# A minibinder against V-type proton ATPase subunit E

The binder covered a largely helical surface of V-type proton ATPase subunit E from Eubacteriales, where hydrophobic side chains lay among charged and polar ones. All structures and outcomes here were computed, and no measurement of affinity supports them.

Target sequence: MSGAEKIQAKILEEARAVAEANLNRAKEEAANMIKAATEEAEAKKKQIIEKAELEAAEIKKRIISIAELEARKQKLKAKQEVVDEAFDLALKKLINLPDDEYQSVLTKMISFCVKTGNEEILLSSRDKQRLSPGFLDDLNKALQQKGMPANLKISDETRDITGGFILKSGDVEINNSFEAIIRMNRDDIEPEVIKSLF

Starting binder, 90 residues: GDDDDDDDDDDDDDDDDEDEEERRRRRINRVAAQFIYYILFHLMMESQASRNNPELRERIKEYAPETLDAVRQGDSDEARRLFEEFMDEI

Co-folded model of the target and the binder:
């Protein structure tokens, strides 16, 4: 090998060593970039999954809470419907008493509720037709025995009530219908009725 | 056994679904009777006669539970008797 051939071979060997070193450095840098990207992707994937799991748990809790509230509302509504059914039956039983018994109830209740003895009594059309001819006279006699003025009269007007009576004195009317009494006192009556039914 | 006094196999067949519906109906009828007396007692308590007479209000409050207890026990004749007796006193 000539001296010039030895110098050329050395130059080529050094150039190949530099090229190989550059290639190895590029491979290492590319591997590090892929590793970093993979780690970042896995961290983001984990973050997305964890967030979705937390949101799903929150949605589930909300759906269950809404269902429980709705179930409580439906149970309360069903109890109130049964109470309403019993109330309607009570009104029907009361107004469908035999005429003499119903008239006795009205006579006693009106005589108790009258304040002045000059009131006008308003009834339903049905109840007005049921009264015996002597009803008003008997009622006014009861007031006389109490030492009260005995000037009650039954109005020519009727009212749209299920049963009971309305007392009118001048421009003031006092509603003593059976349904009005229950409506006004529902909060006192309903708990006791629920105890009897359930 | 073969005892004539104690053939209990038939008793279970007598307790069917109609007994449960009849028990429900009787319960609703009893509550309806309670409503009737609630109407009458609350009407008396809302009247001006009782509002102006504390002694009368106390008598109504004393008497109402006795009548309602009779209704709850299914003794409608006793409840009627008690109510009529009270109304005759006042």
């Amino acid at each position: 090998m000539s001296g010039a051939e030895k110098i050329q071979a050395k130059i080529l060997e050094e150039a190949r060593a530099v090229a190989e070193a550059n290639l190895n450095r590029a491979k290492e840098e590319a591997a590090n970039m892929i590793k970093a990207a993979t780690e970042e992707a896995e961290a983001k994937k984990k973050q997305i999954i964890e967030k979705a799991e937390l949101e799903a748990a929150e949605i589930k809790k909300r759906i269950i809470s809404i269902a429980e509230l709705e179930a409580r509302k439906q149970k309360l509504k069903a109890k109130q419907e049964v109470v309403d059914e019993a109330f309607d039956l009570a009104l029907k039983k009361l107004i469908n008493l035999p005429d003499d018994e119903y008239q006795s109830v009205l006579t006693k209740m009106i005589s108790f509720c009258v304040k002045t003895g000059n009131e006008e009594i308003l009834l339903s059309s049905r109840d007005k037709q049921r009264l015996s001819p002597g009803f008003l006279d008997d009622l006014n006699k009861a007031l006389q025995q109490k030492g009260m003025p005995a000037n009650l009269k039954i109005s020519d007007e009727t009212r749209d009530i299920t049963g009971g009576f309305i007392l009118k004195s001048g421009d003031v009317e006092i509603n003593n219908s059976f349904e009005a009494i229950i409506r006004m006192n529902r909060d006192d009556i309903e708990p006791e009725v629920i105890k009897s039914l359930f | 056994g073969d005892d004539d006094d104690d053939d209990d196999d038939d008793d279970d067949d007598d307790d069917d679904d109609e007994d449960e519906e009849e028990r429900r109906r009787r319960r609703i009828n009893r509550v309806a009777a309670q409503f009737i007396y609630y109407i009458l007692f609350h009407l008396m308590m809302e009247s001006q006669a009782s509002r102006n007479n504390p002694e009368l209000r106390e008598r109504i409050k004393e008497y109402a539970p006795e009548t309602l207890d009779a209704v709850r026990q299914g003794d409608s004749d006793e409840a009627r008797r008690l109510f009529e007796e009270f109304m005759d006193e006042i």

Helix 1 of the binder supplied most of the contacts, with others from helices 2 and 3 and from loops. Each candidate was made by mutating the incumbent, the best design up to that point, and was ranked against it.

## The middle of the interface

The first candidate carried M44->D + E46->D + D88->E. Binder M44 had packed against target M109 and F112, while E46 and D88 only grazed target N185 and K108, respectively. It ranked far worse, and no reliable bound arrangement emerged. Placing a carboxylate against two hydrophobic residues was the likeliest cause, though the three mutations were not separated.

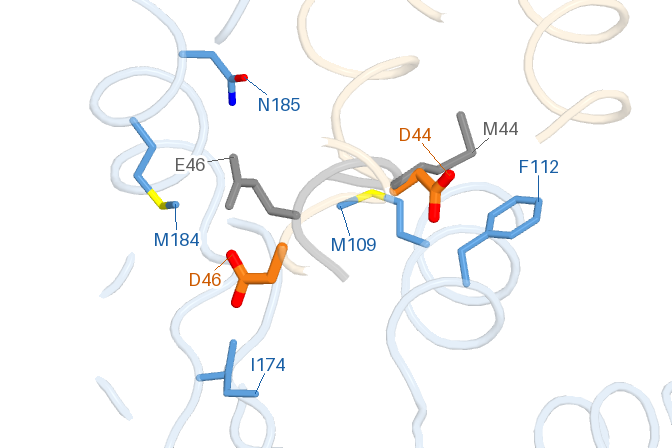
M44->D and E46->D near target M109, F112 and N185, with old side chains gray, new ones orange and target residues blue. These views use one predicted model apiece and draw its polar contacts as dashes; a bond that most other predictions lack is treated as absent in the text.

In E46->I + L56->S + I60->R, binder E46 and I60 had been in slight contact with target N185 and F112, respectively, and L56 had rested on F112. The candidate ranked worse. I46 packed on N185, but neither S56 nor R60 kept a steady contact, so the loss of hydrophobic cover near F112 may have outweighed that gain.

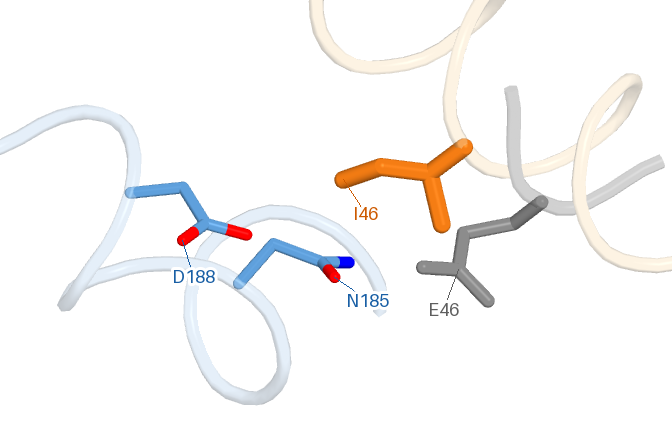
E46->I beside target N185 and D188.

I39->Y replaced a helix 1 residue that lay against target I182. On its own, this mutation made the design rank far worse, and the complex could no longer be modelled with confidence. A rigid ring with a polar hydroxyl was probably too bulky for this aliphatic site.

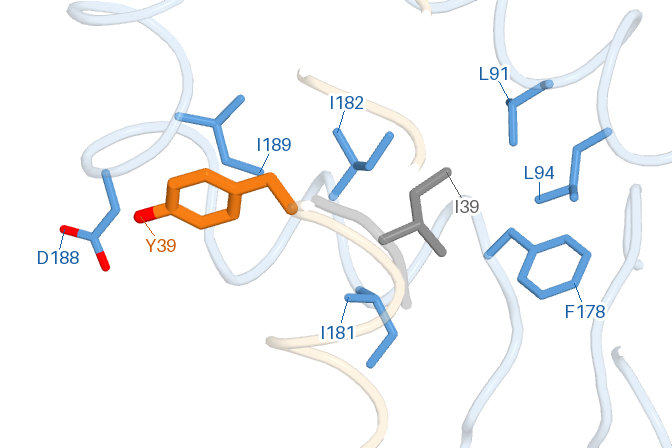
I39->Y laid onto the incumbent's pose, among target F178, I181, I182 and I189.

The neighbouring mutation, L40->V, shortened a side chain that reached target V105 and M109. The result was a worse rank. V40 touched target L94 instead, binder S47 lost target C113, and binder E46 came close to the like-charged target D188. Valine apparently lacked the reach to fill the leucine's place.

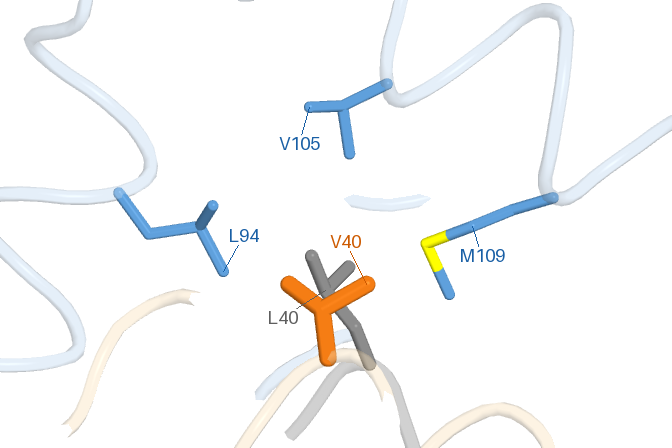
L40->V with target L94, V105 and M109.

## Along the binding face of helix 1

N29->W + H42->M altered two well-separated positions. Binder N29 had only brushed target L89 and K93, whereas H42 hydrogen-bonded to target N185 and packed against it, D188 and I189. This candidate ranked far worse and had no dependable placement on the target. Methionine could not replace the histidine's hydrogen bond, but the bulky tryptophan may equally have been responsible.

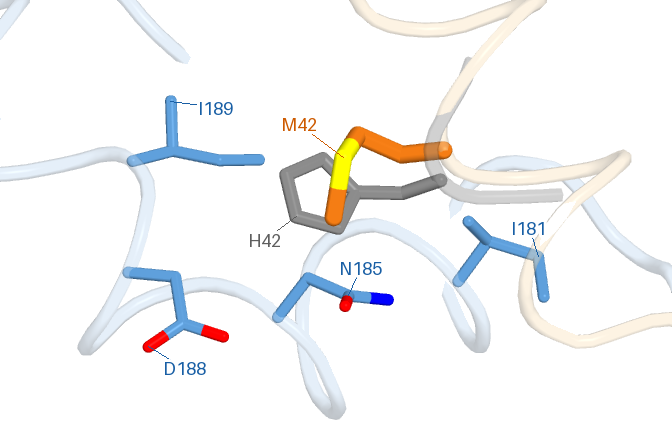
H42->M near target I181, N185, D188 and I189.

N29->I + F35->Y changed the same lightly engaged asparagine, together with a phenylalanine that lay on target I189 and V193. The pair ranked far worse, leaving the binding mode uncertain. A hydroxyl buried among hydrophobic side chains would plausibly be costly, although a contribution from I29 could not be excluded.

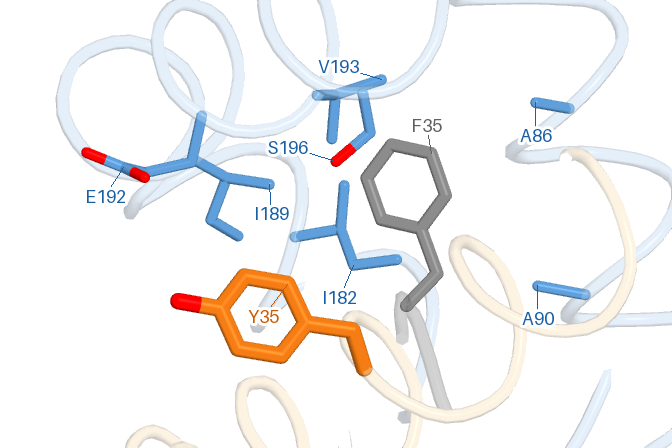
F35->Y laid onto the incumbent's pose, near target A86, A90, I189 and V193.

A32->Y enlarged a small residue seated against target L89, A90 and K93. It ranked worse. The tyrosine kept A90 and K93 and reached L94 and L97, but more distant contacts suffered: binder H42 stopped packing on target N185, S47 left target F112, and R80 lost its salt bridge to target E101. The ring may have wedged the binder out of position.

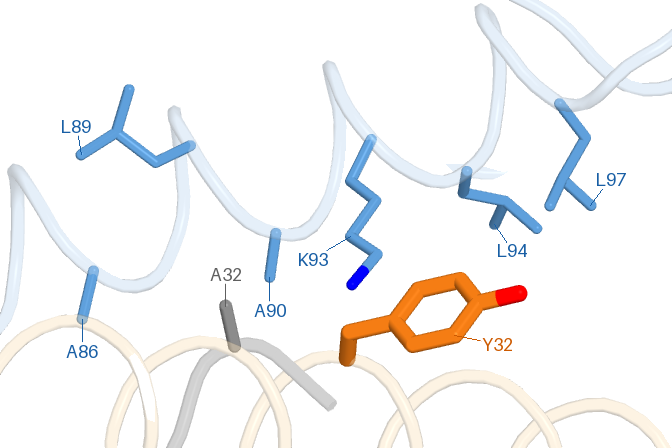
A32->Y among target L89, A90, K93, L94 and L97.

Binder Y38 had packed against target I189 and E192 before the mutation Y38->R. This candidate ranked better and became the incumbent. R38 lay along E192 and formed a salt bridge with it, while binder R72 lost its own bridge to that residue. Binder E84 and M87 also gained contacts with target K108 and F112, respectively. A positive charge presented directly from helix 1 probably suited the glutamate better than an aromatic ring.

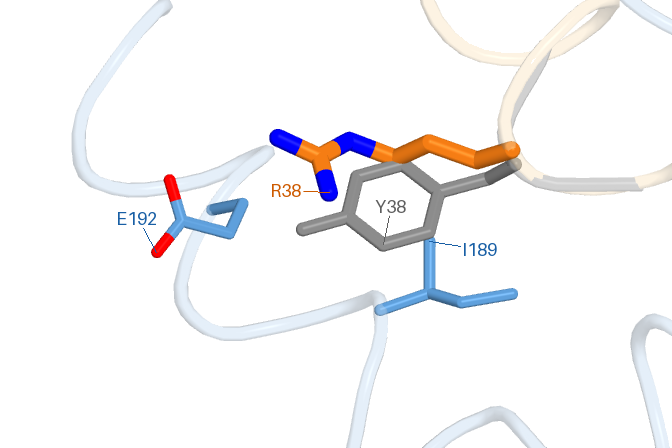
Y38->R beside target I189 and E192.

On that background came F35->I + I90->V. Binder F35 now touched target A86, F87, A90, I189 and V193, and the terminal I90 rested on target F112. The rank improved, and both mutations were carried forward. I35 kept all of these partners except I189, and V90 stayed on F112. Binder A49 gained a backbone-to-backbone hydrogen bond with F112 and R72 regained target E192, although binder I39, L40 and H42 each lost a contact. Smaller side chains may have let the binder settle differently, but neither could be credited alone.

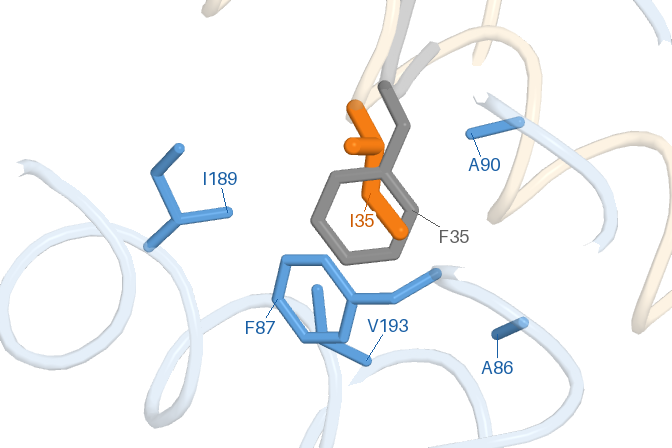
F35->I among target A86, F87, A90, I189 and V193.

## The flanks of helix 1 and the region around F112

N29->R + Q48->P + P65->A spanned three structural elements. Binder N29 in helix 1 lay against target K93, Q48 in the following loop touched target K115, and P65 in helix 2 had no stable partner. The combination ranked better and replaced the incumbent.

R29 packed on target L89, P48 touched both C113 and K115, and A65 stayed out of contact. Binder I28 gained target E85 and L40 recovered V105, though R72 again lost E192 and binder R51 approached the like-charged K115. Proline might have stiffened the loop, and alanine might have steadied helix 2, but their separate effects were unknown.

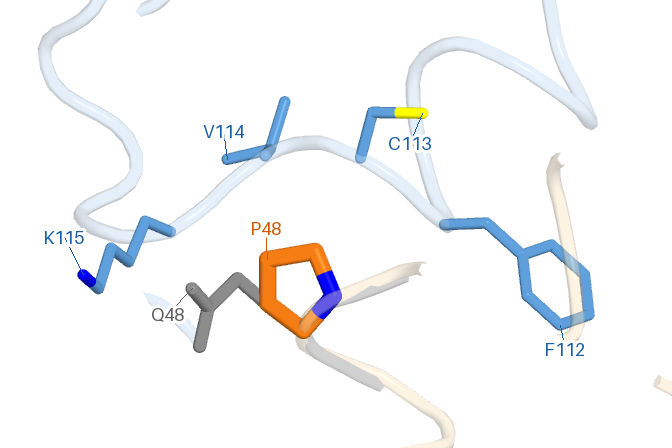
Q48->P beside target F112, C113, V114 and K115.

I28->L + I39->L exchanged two isoleucines for their isomer. Binder I28 had covered target V82, E85 and A86, and I39 had covered I181 and I182. The rank was essentially unchanged, so the incumbent stayed. L28 traded V82 for L89, while L39 kept both partners and added I189. Unlike tyrosine at position 39, leucine preserved the size and aliphatic character of the original, which probably explained the tolerance.

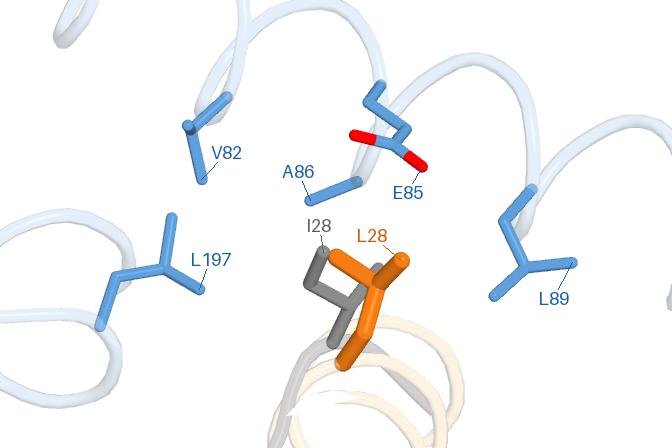
I28->L near target V82, E85, A86 and L89.

V31->L + S47->W enlarged one residue that contacted target V193, S196 and L197, and another that contacted F112 and C113. The design ranked far worse. L31 exchanged S196 for A86, and W47 held only F112. Binder R27 lost its hydrogen bond to the backbone of target L197, while L40 and M44 parted from target V105 and M109, respectively. Added bulk at either site could have displaced the helix.

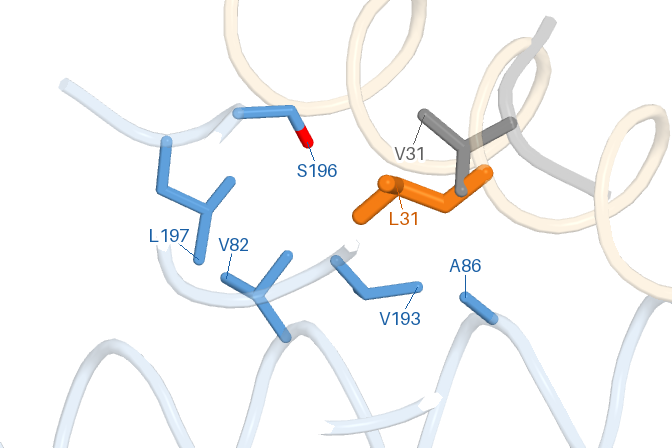
V31->L among target A86, V193, S196 and L197.

I28->L + H42->R changed the isoleucine on target V82, E85 and A86 along with the histidine hydrogen-bonded to target N185. It ranked level with the incumbent and was not retained. L28 again shifted from V82 to L89. R42 preserved the hydrogen bond and packing with N185 and added a salt bridge to target D188, with no evident benefit. Keeping a polar partner for N185 may have mattered more than adding charge.

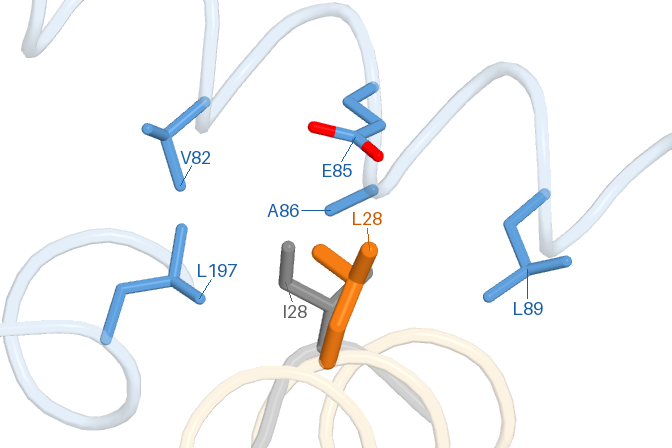
I28->L with target V82, E85, A86, L89 and L197.

In R29->H + M44->F + M87->L, binder R29 had touched target L89 and M44 had lain on M109 and F112. M87, in helix 3, had packed on target K108 and M109, with a backbone hydrogen bond to K108. The ranking hardly moved, and the incumbent stood. H29 kept L89 and hydrogen-bonded to K93, F44 added K108, and L87 swapped M109 for S104 while keeping K108. Position 44 thus appeared to accept another large hydrophobic residue, in contrast to the earlier aspartate.

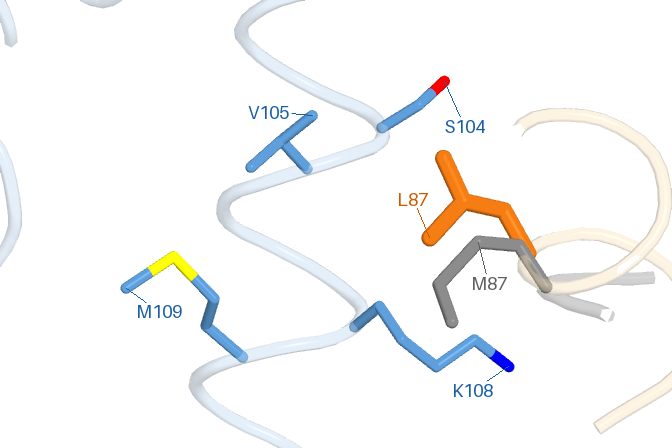
M87->L near target S104, V105, K108 and M109.

L56->G removed a helix 2 side chain that by then only skimmed target F112. The candidate ranked worse. G56 had no lasting contact, and although binder H42 gained target I181, L40 lost V105 and A49 lost its backbone hydrogen bond to F112. Together with the earlier serine variant, this suggested that the leucine supported the binder's structure near F112. Glycine also tends to destabilize helices.

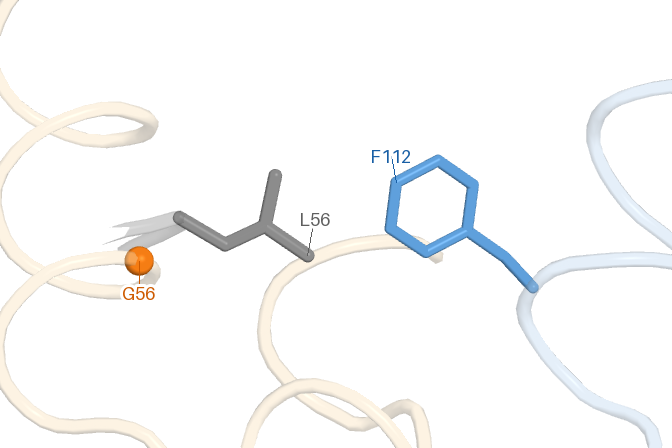
L56->G beside target F112.

I28->L was also tested alone, at the position facing target V82, E85 and A86. It ranked about the same as the incumbent, which was kept. The leucine once more left V82 for L89, apparently an even trade of hydrophobic contacts.

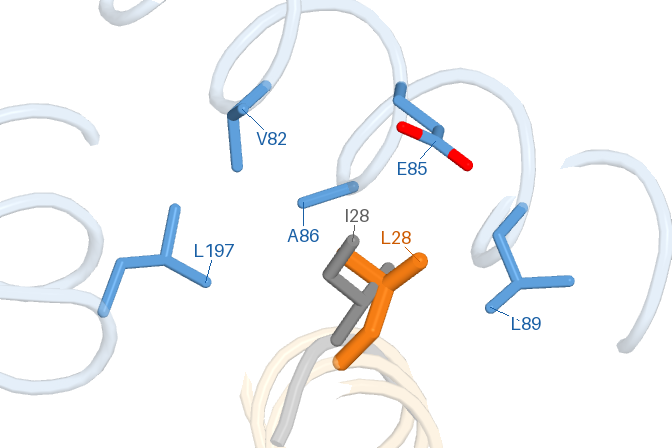
I28->L as a single mutation, near target V82, E85, A86 and L89.

## The interface as a whole

The best design carried N29->R + F35->I + Y38->R + Q48->P + P65->A + I90->V. It ranked far better than the starting binder, and its interface was predicted with confidence.

Final sequence: GDDDDDDDDDDDDDDDDEDEEERRRRRIRRVAAQIIYRILFHLMMESPASRNNPELRERIKEYAAETLDAVRQGDSDEARRLFEEFMDEV

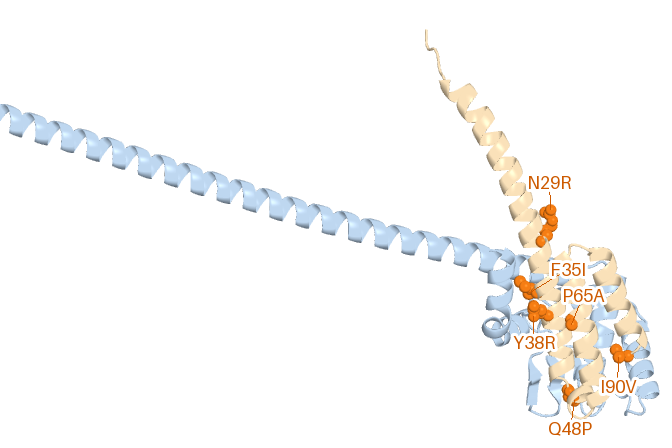
The whole final complex, with the target pale blue, the binder pale orange and the side chains that differ from the start as orange spheres.

The predictions favored a helix with closely fitted hydrophobic side chains. On the binder, this meant valine at 31 against target V193 and L197, alanine at 32 against L89 and A90, and isoleucine at 35 against A86, F87, A90 and V193. Isoleucine or leucine served at 28, near target A86, and at 39, against I181 and I182. Leucine at 40 and methionine or phenylalanine at 44 covered the patch formed by target V105, M109 and F112, with binder L56 as likely support.

Around this core, the predictions favored a hydrogen-bonding residue at 42 for target N185 and arginine at 38 beside target E192, although the final model showed packing there without the salt bridge. Binder R24 and R80 paired with target E85 and E101, and the loop containing P48 lay along target F112, C113 and K115.

The clearest things to avoid were tyrosine at 32 or 39 and shortened side chains at 40 or 56. Aspartate at 44, tyrosine at 35, methionine at 42 and extra bulk at 31 or 47 were also suspect, though each was tested only alongside other mutations.